The target is a homolog of stage 0 sporulation protein A from Carboxydothermus, and the sequence used here may cover just one domain. The binder is a helical miniprotein of 63 residues.

Target sequence: MQVLVADDQPGIRMLLKIILEQMGFGVHEAKNGQEAVEKALNIRPGLIIMDMRMPYKSGDEAIAEIHSFLPQTDFIVMTAYTAPEVLERIDRKKVFEVVAKPFDVEEFKMILNKYLKEKFPWKYSFV

Starting binder: PSKEEQLRMLIQEVARIVNAMDTASEEEKREYLSRLRDIATFIEEELGNKQVADNIFDFLATQ

In silico complex, binder last:
Amino acid sequence: MQVLVADDQPGIRMLLKIILEQMGFGVHEAKNGQEAVEKALNIRPGLIIMDMRMPYKSGDEAIAEIHSFLPQTDFIVMTAYTAPEVLERIDRKKVFEVVAKPFDVEEFKMILNKYLKEKFPWKYSFV
Amino acid sequence: PSKEEQLRMLIQEVARIVNAMDTASEEEKREYLSRLRDIATFIEEELGNKQVADNIFDFLATQ
């Protein structure tokens, strides 16, 4: 499965790429929301891991745009901001999970395993 | 700690270093690059994980 990682922090992109590749995903990167939209159009990923705060185009704006042409793409959202007004902007019909930053490798792996078990229950067991 | 625990700790450290380099002085960047090379070498040679080490070496080649 192809995954797009959209985050303006290069260390976060590198961390997620390493984890995802170890789990067997094909990984693509975007450093801002506009690049995420452009790459999603070309790659048509099954899952996008999206930072909510990026320069030029925010994560919520990018999600809305991508959903308009990829209605079946799933999102996992990352945010350092858990204030109610930020969380209210997240459309939970499109977003599988919201992940607080900072997170560690084990927390992220657990979230990915949950996603795979729910999306492909006949296929995935990660224990 | 196990090899898997060491790997987990080191890739989190790599992520912190890479983010810190984004706003670092040129002198600080040189120190960070040296540390990343040491980490990548350890991951490859002592932990036997060439795939992860190569991700770090590829990053270093772009700096």

The site centres on a target helix that carries Pro10, Gly11, Ile12, Met14, Leu15 and Ile18, along with the polar Lys17, Glu21 and Gln22. Beside it lie a loop from Lys101 to Phe103 and a helix bearing Val105, Glu106 and Lys109. The binder faces this surface with its first and third helices.

All structures and outcomes here are computed, and no affinity has been measured. Each design adds mutations to the best design so far and is judged against it.

## Design 1: positions 18 and 56

Changing valine 18 to glutamine and isoleucine 56 to glutamate brings a large predicted loss. In the starting binder, Val18 rests on the target's Pro10 and Gly11, and Ile56 on its Met14. The variant has no reliable modelled pose. Both mutations put polar groups against a nonpolar surface, which probably costs water contacts without supplying new partners.

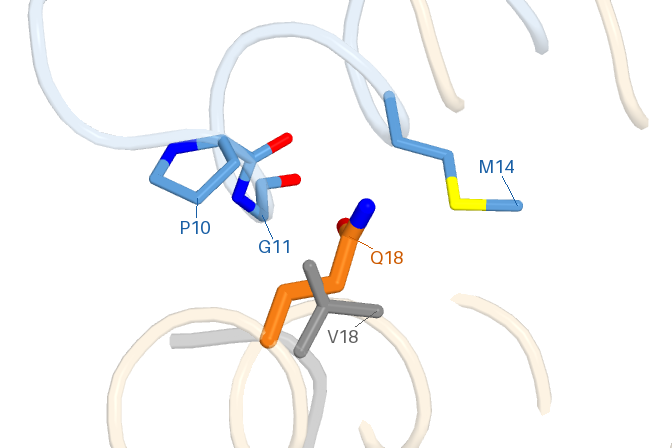
Valine 18 to glutamine, overlaid on the earlier pose near target Pro10, Gly11 and Met14, with the old side chain gray, the new one orange and target residues blue. In every panel, a dashed line is a polar contact in that particular model; the discussion ignores those that don't recur across predictions.

## Design 2: positions 18 and 59

With valine 18 to glutamate and phenylalanine 59 to threonine, the modelled interaction gets much weaker. Again the binder cannot be placed with confidence. A charge now occupies the position facing target Pro10 and Gly11, and the ring that lay on target Met14 is gone. Either could be responsible.

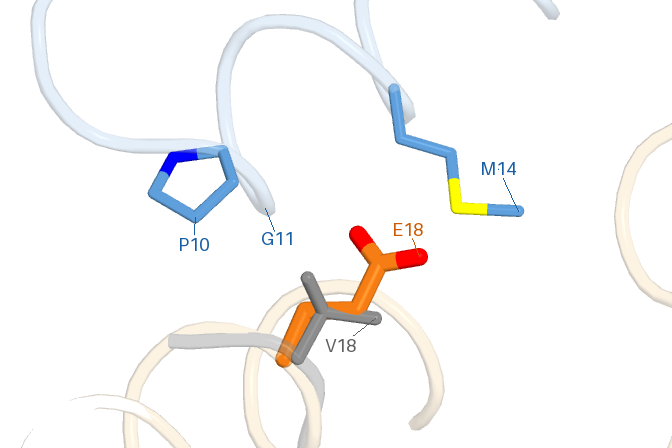
Valine 18 to glutamate, overlaid on the earlier pose near target Pro10, Gly11 and Met14.

## Design 3: positions 7 and 56

Leucine 7 to glutamine and isoleucine 56 to valine leave the prediction about level. Position 7 only grazes target Gln22 with either side chain. The shorter Val56 scarcely reaches target Met14, and binder Val14 also loses hold of that methionine. A little less packing here seems tolerable, but the starting design is retained.

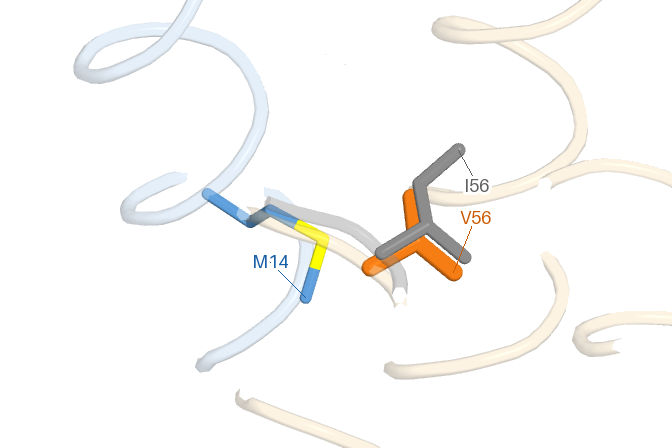
Isoleucine 56 to valine, beside target Met14.

## Design 4: positions 22 and 46

The design with aspartate 22 to lysine and glutamate 46 to lysine comes out far ahead in the prediction. Neither lysine explains this directly: position 22 goes from brushing target Pro10 to brushing Gln9, and position 46 has no stable contact before or after.

The pose shifts, however. Binder Val18 gains target Ile12, while Gln51 and Asn55 gain target Glu21 and Lys17, respectively. Binder Arg8 and Gln12 leave target Val105, and Ile11 leaves target Leu15. Reversing two charges may favor this new seating. Both mutations are carried forward.

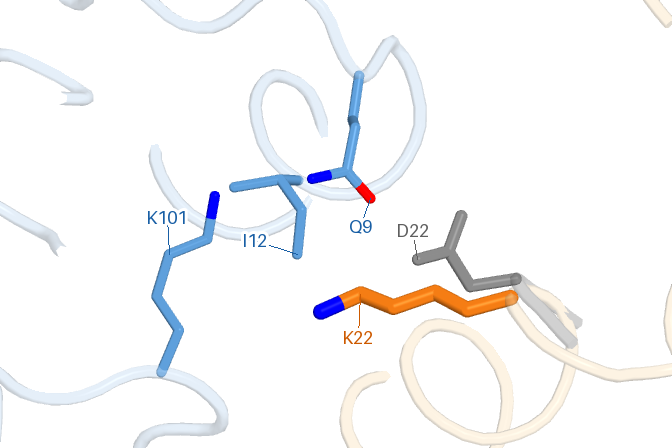
Aspartate 22 to lysine near target Gln9, Ile12 and Lys101, with the old binder overlaid on the new pose.

## Design 5: positions 15 and 56

Alanine 15 to valine, together with isoleucine 56 to methionine, is predicted to weaken binding greatly. Binder Val15 keeps alanine's contact with target Leu15 and adds Val105, while position 56 moves from target Ile18 to Met14. Meanwhile binder Val14 and Val18 lose target Met14 and Ile12, respectively. Extra bulk at a close-fitting position may push neighbouring side chains off their partners.

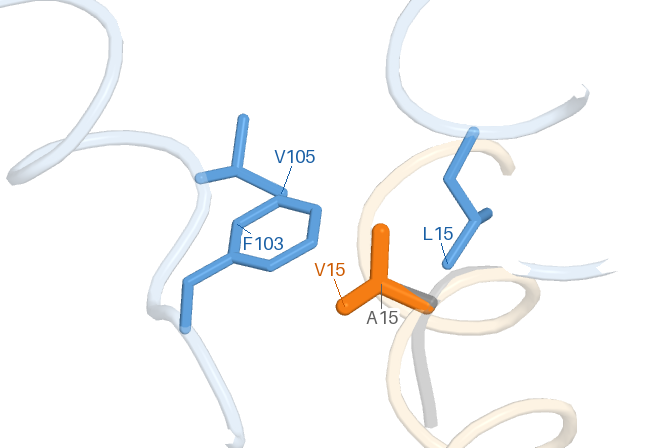
Alanine 15 to valine, near target Leu15, Phe103 and Val105.

## Design 6: positions 8 and 11

The binder ranks lower with arginine 8 to aspartate and isoleucine 11 to methionine. Its Asp8 trades arginine's packing on target Glu106 for a salt bridge with Lys109, and Met11 meets target Ile18 as isoleucine did. These contacts do not explain the loss, though an exposed salt bridge often contributes little and aspartate is a poor helix former.

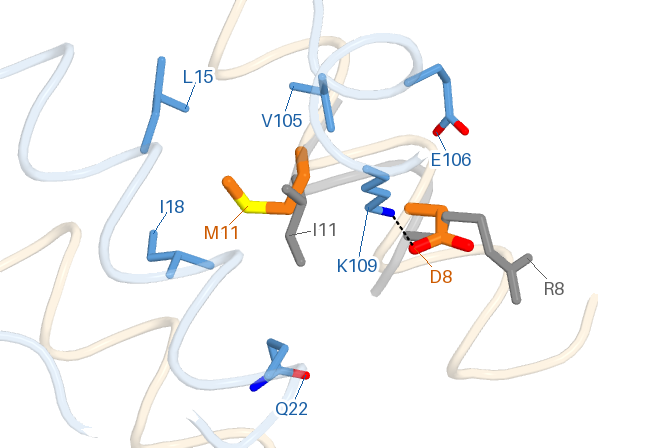
Arginine 8 to aspartate and isoleucine 11 to methionine, near target Leu15, Ile18, Val105, Glu106 and Lys109.

## Design 7: positions 52 and 59

A large predicted loss follows valine 52 to histidine and phenylalanine 59 to leucine. In the best design so far, Val52 sits against target Ile18 and Gln22, and Phe59 spans target Pro10, Gly11 and Met14. No trustworthy pose emerges for the variant. Histidine is bulkier and more polar than valine, and leucine lacks the flat face that can cover the backbone exposed at a glycine.

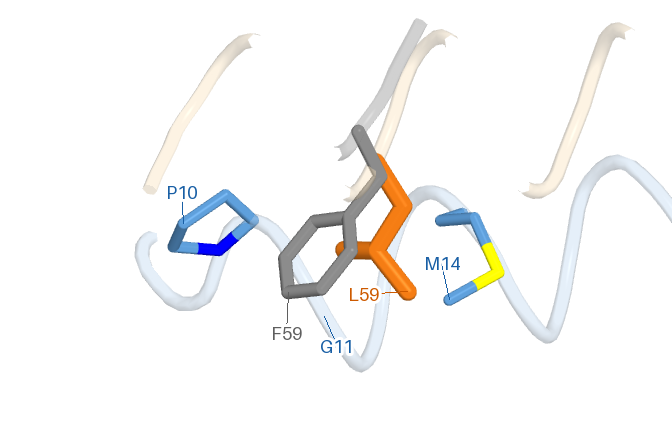
Phenylalanine 59 to leucine, overlaid on the earlier pose near target Pro10, Gly11 and Met14.

## Design 8: positions 8 and 12

Arginine 8 to tyrosine and glutamine 12 to serine put the design far behind in the prediction. Binder Tyr8 leaves target Glu106 for Ile19 and Val105, while position 12 remains marginal. Binder Glu4 gains a salt bridge to target Lys109, but Val14, Val18 and Gln51 lose their contacts with target Met14, Ile12 and Glu21. The ring may draw the binder into a poorer overall fit.

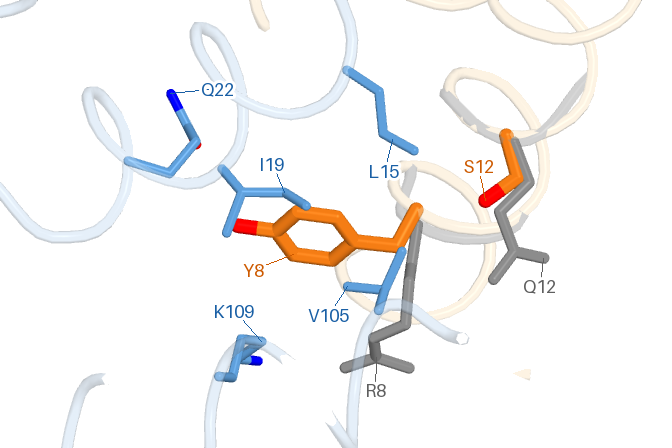
Arginine 8 to tyrosine and glutamine 12 to serine near target Leu15, Ile19, Val105 and Lys109, with the old binder overlaid on the new pose.

## Design 9: positions 11 and 59

When isoleucine 11 to valine joins phenylalanine 59 to leucine, the modelled interaction is much weaker. The pose becomes uncertain as side chains shrink opposite target Ile18 and the Pro10, Gly11 and Met14 patch. Binder Leu59 has now accompanied this result twice, which points to the missing ring without isolating it.

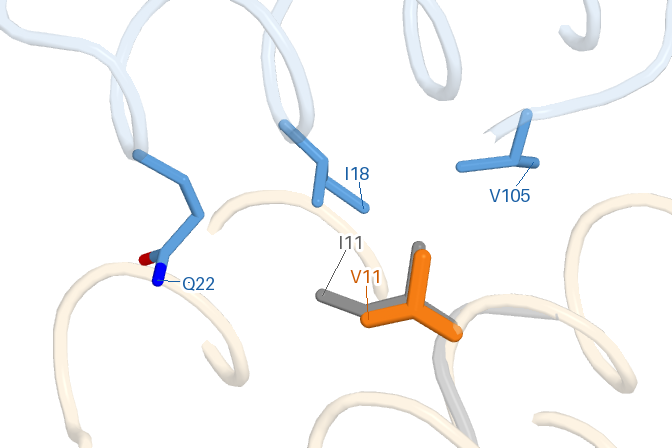
Isoleucine 11 to valine, overlaid on the earlier pose near target Ile18, Gln22 and Val105.

## Design 10: positions 22 and 59

Lysine 22 to arginine with phenylalanine 59 to tryptophan gives a predicted loss. Binder Arg22, like lysine, hardly meets target Gln9. Binder Trp59 covers the same target Pro10, Gly11 and Met14 as phenylalanine, but Val18 loses target Ile12. The larger ring finds no new partner and may disturb the fit nearby.

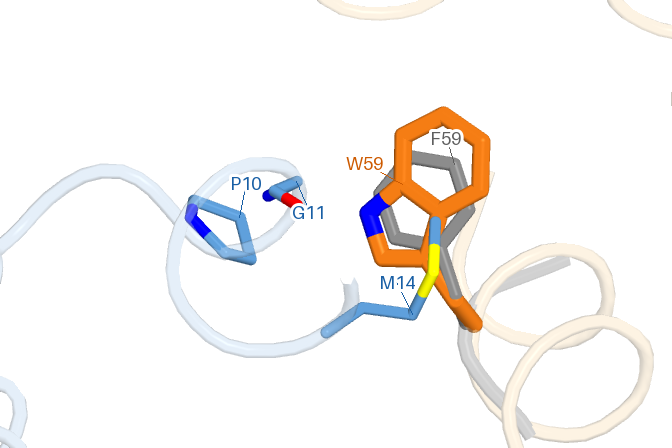
Phenylalanine 59 to tryptophan, against target Pro10, Gly11 and Met14.

## Design 11: positions 8 and 52

Arginine 8 to glutamine and valine 52 to glutamine rank lower together. Binder Gln8 leaves target Glu106 and hydrogen-bonds to Gln22 and Lys109. Binder Gln52 stays on target Ile18 and bonds to its backbone, but gives up target Gln22. Binder Val14 and Gln51 lose target Met14 and Glu21. New hydrogen bonds may not compensate, since these polar groups could already bond to water.

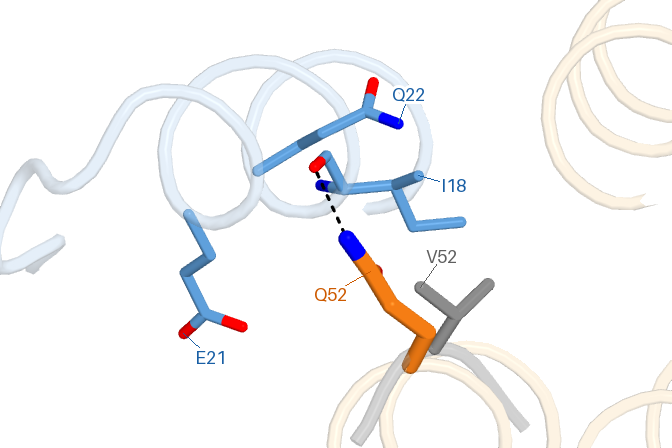
Valine 52 to glutamine, near target Ile18, Glu21 and Gln22.

## Design 12: positions 8 and 22

Arginine 8 to glutamate and lysine 22 to phenylalanine are predicted to strengthen binding. Where lysine skimmed target Gln9, binder Phe22 settles on both Gln9 and Ile12, although Val18 loses that isoleucine. Binder Glu8 gives up target Glu106 and only just reaches Lys109, while Gln12 gains target Val105 and a hydrogen bond to Glu106. The ring's added packing is a plausible cause, though not a proven one. This becomes the best design so far.

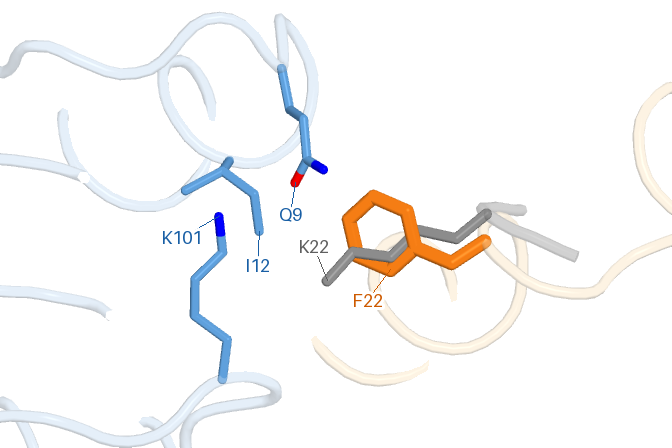
Lysine 22 to phenylalanine, near target Gln9, Ile12 and Lys101.

## Design 13: positions 15 and 22

The prediction shows a large loss for alanine 15 to aspartate with phenylalanine 22 to tyrosine. Binder Tyr22 preserves the ring's packing and adds a hydrogen bond to target Gln9. Binder Asp15, however, presses a charge against target Leu15 and Val105, which is likely costly. As in the design with valine at 15, binder Val14 loses target Met14.

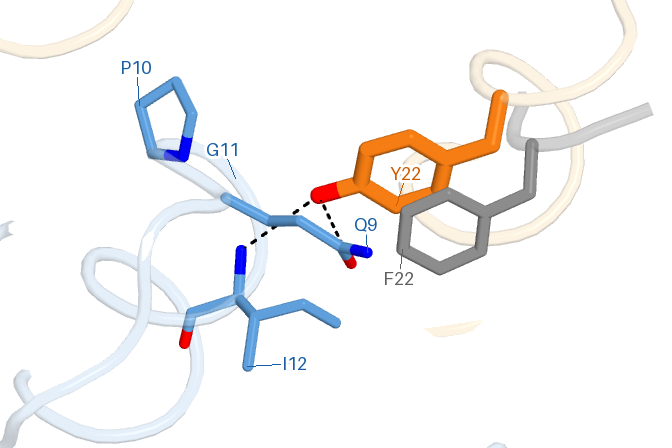
Phenylalanine 22 to tyrosine, near target Gln9, Pro10, Gly11 and Ile12.

## Design 14: positions 22 and 59

Pairing phenylalanine 22 to tyrosine with phenylalanine 59 to tryptophan makes the modelled interaction weaker. Both rings keep their partners, binder Tyr22 again bonds to target Gln9, and Asn19 bonds to the backbone of target Phe103. The contacts offer no clear reason for the loss. It is milder than the last, which suggests that Asp15 did much of the damage there.

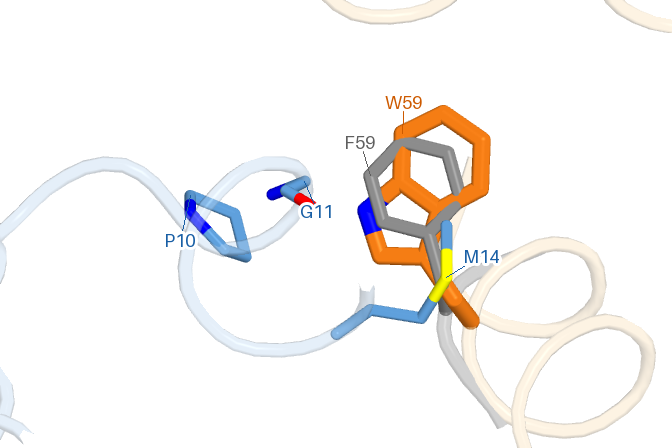
Phenylalanine 59 to tryptophan, over target Pro10, Gly11 and Met14.

## Design 15: positions 11 and 55

With isoleucine 11 to leucine and asparagine 55 to serine, the design comes out behind in the prediction. Binder Leu11 still meets target Ile18. So does Ser55, but it loses asparagine's packing on target Lys17 and its hydrogen bond to Glu21. Binder Gln12 also slips off target Val105. Serine may be too short to span this part of the helix.

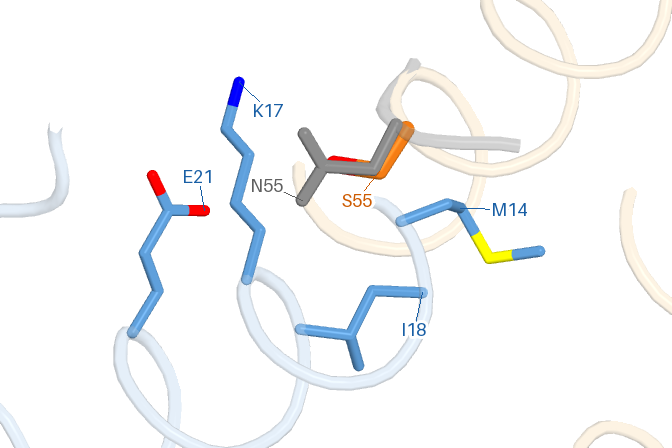
Asparagine 55 to serine, near target Met14, Lys17, Ile18 and Glu21.

## Design 16: positions 18 and 63

Valine 18 to serine and glutamine 63 to leucine rank far lower. Binder Val18 lay against target Gly11, whereas serine only skirts Gly11 and Met14, and binder Val14 loses that methionine. Position 63, at the chain's end, gives up just a faint contact with target Pro10. Position 18 is the likelier cause, as every polar replacement there has accompanied a large predicted loss.

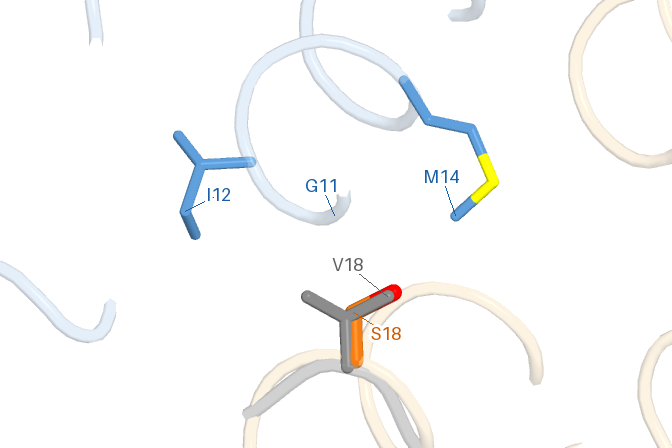
Valine 18 to serine, near target Gly11, Ile12 and Met14.

## Design 17: positions 14 and 19

Valine 14 to isoleucine and asparagine 19 to phenylalanine yield a predicted gain. Binder Ile14 stays on target Met14. Where asparagine touched target Pro102, binder Phe19 reaches Ile12, Leu15, Pro102 and Phe103, apparently filling a hydrophobic hollow between helix and loop. Binder Ile11 and Val18 gain target Val105 and Ile12, respectively, while Gln12 loses its hydrogen bond to target Glu106. The ring makes the more visible change, but either mutation may contribute, and both are kept.

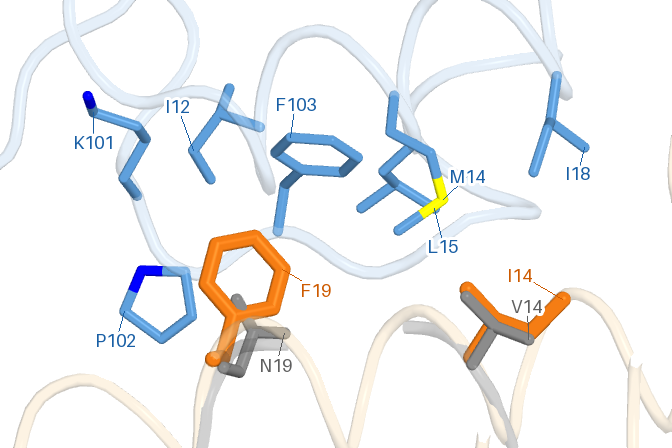
Valine 14 to isoleucine and asparagine 19 to phenylalanine, among target Ile12, Met14, Leu15, Pro102 and Phe103.

## Design 18: positions 11 and 56

The ranking hardly moves with isoleucine 11 to methionine and isoleucine 56 to valine. Binder Met11 keeps target Ile18 and Val105 and extends to Ile19 and Gln22, while Val56 loosens its contact with target Ile18. The changes may offset each other, or both may matter little. Neither is carried forward.

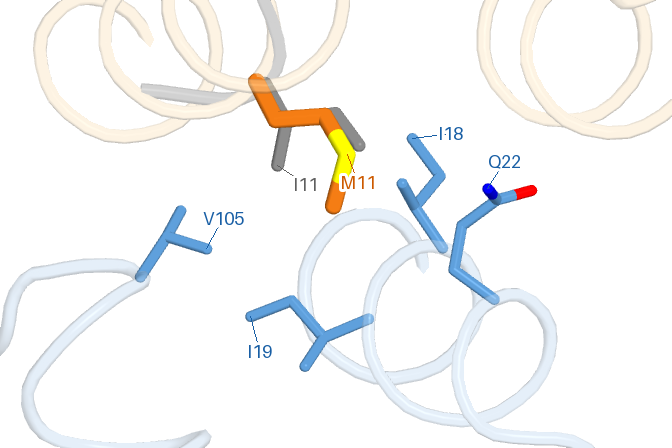
Isoleucine 11 to methionine, near target Ile18, Ile19, Gln22 and Val105.

## Design 19: positions 51 and 55

Glutamine 51 to histidine and asparagine 55 to isoleucine leave predicted binding essentially unchanged. Binder Ile55 retains the packing on target Lys17 and Ile18 but cannot hydrogen-bond to Glu21. Binder His51, still resting on that glutamate, now supplies such a bond, and Val52 loses target Gln22. This exchange may explain the tie, and the mutations are not kept.

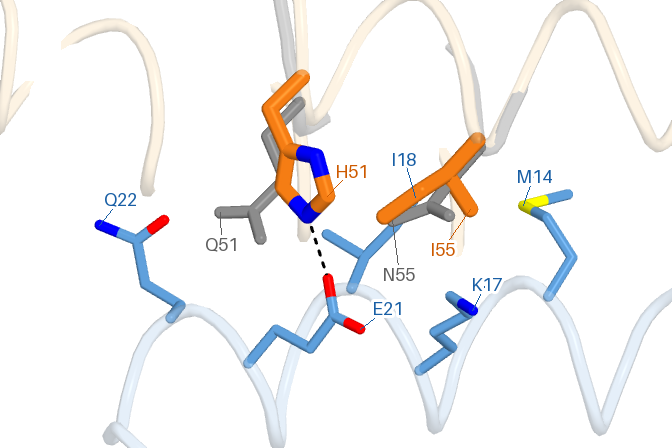
Glutamine 51 to histidine and asparagine 55 to isoleucine, near target Lys17, Ile18, Glu21 and Gln22.

## What the predictions favor

Design 17 is the best overall, ranking far above the start with a confidently modelled interface. It carries arginine 8 to glutamate, valine 14 to isoleucine, asparagine 19 to phenylalanine, aspartate 22 to phenylalanine and glutamate 46 to lysine.

Final binder: PSKEEQLEMLIQEIARIVFAMFTASEEEKREYLSRLRDIATFIEEKLGNKQVADNIFDFLATQ

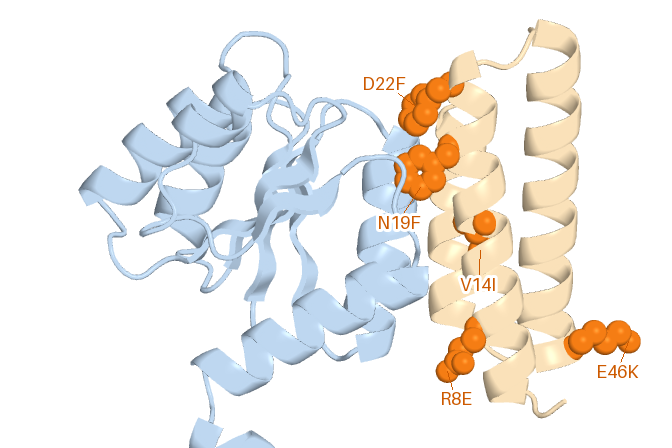
The final complex, with the target pale blue, the binder pale orange and the side chains that differ from the start as orange spheres.

Since mutations always came in pairs, preferences at single positions are inferences. The predictions favor a largely hydrophobic face with phenylalanine at three binder positions: 19 in the hollow formed by target Ile12, Leu15, Pro102 and Phe103, 22 on target Gln9 and Ile12, and 59 over target Pro10, Gly11 and Met14. Between them, a small alanine at 15 suits target Leu15, and valine at 18 suits target Gly11 and Ile12. Aliphatic side chains at binder positions 11, 14, 52 and 56 cover target Met14, Ile18 and Val105, with some latitude at 11 and 56.

At the rim, the models favor a side chain at 55 long enough to reach target Lys17, with a hydrogen bond to target Glu21 from 55 or 51. Binder Lys46 arrived with a large predicted gain despite making no steady contact. Binder Glu8 lies near the like charge of target Glu106 and may not be ideal.

The changes to avoid, on these predictions, are polar residues at 18 or 52, bulk or charge at 15, and smaller or larger substitutes for Phe59. An added hydrogen bond or salt bridge is no assurance of a predicted gain, especially when nonpolar packing is lost along the way.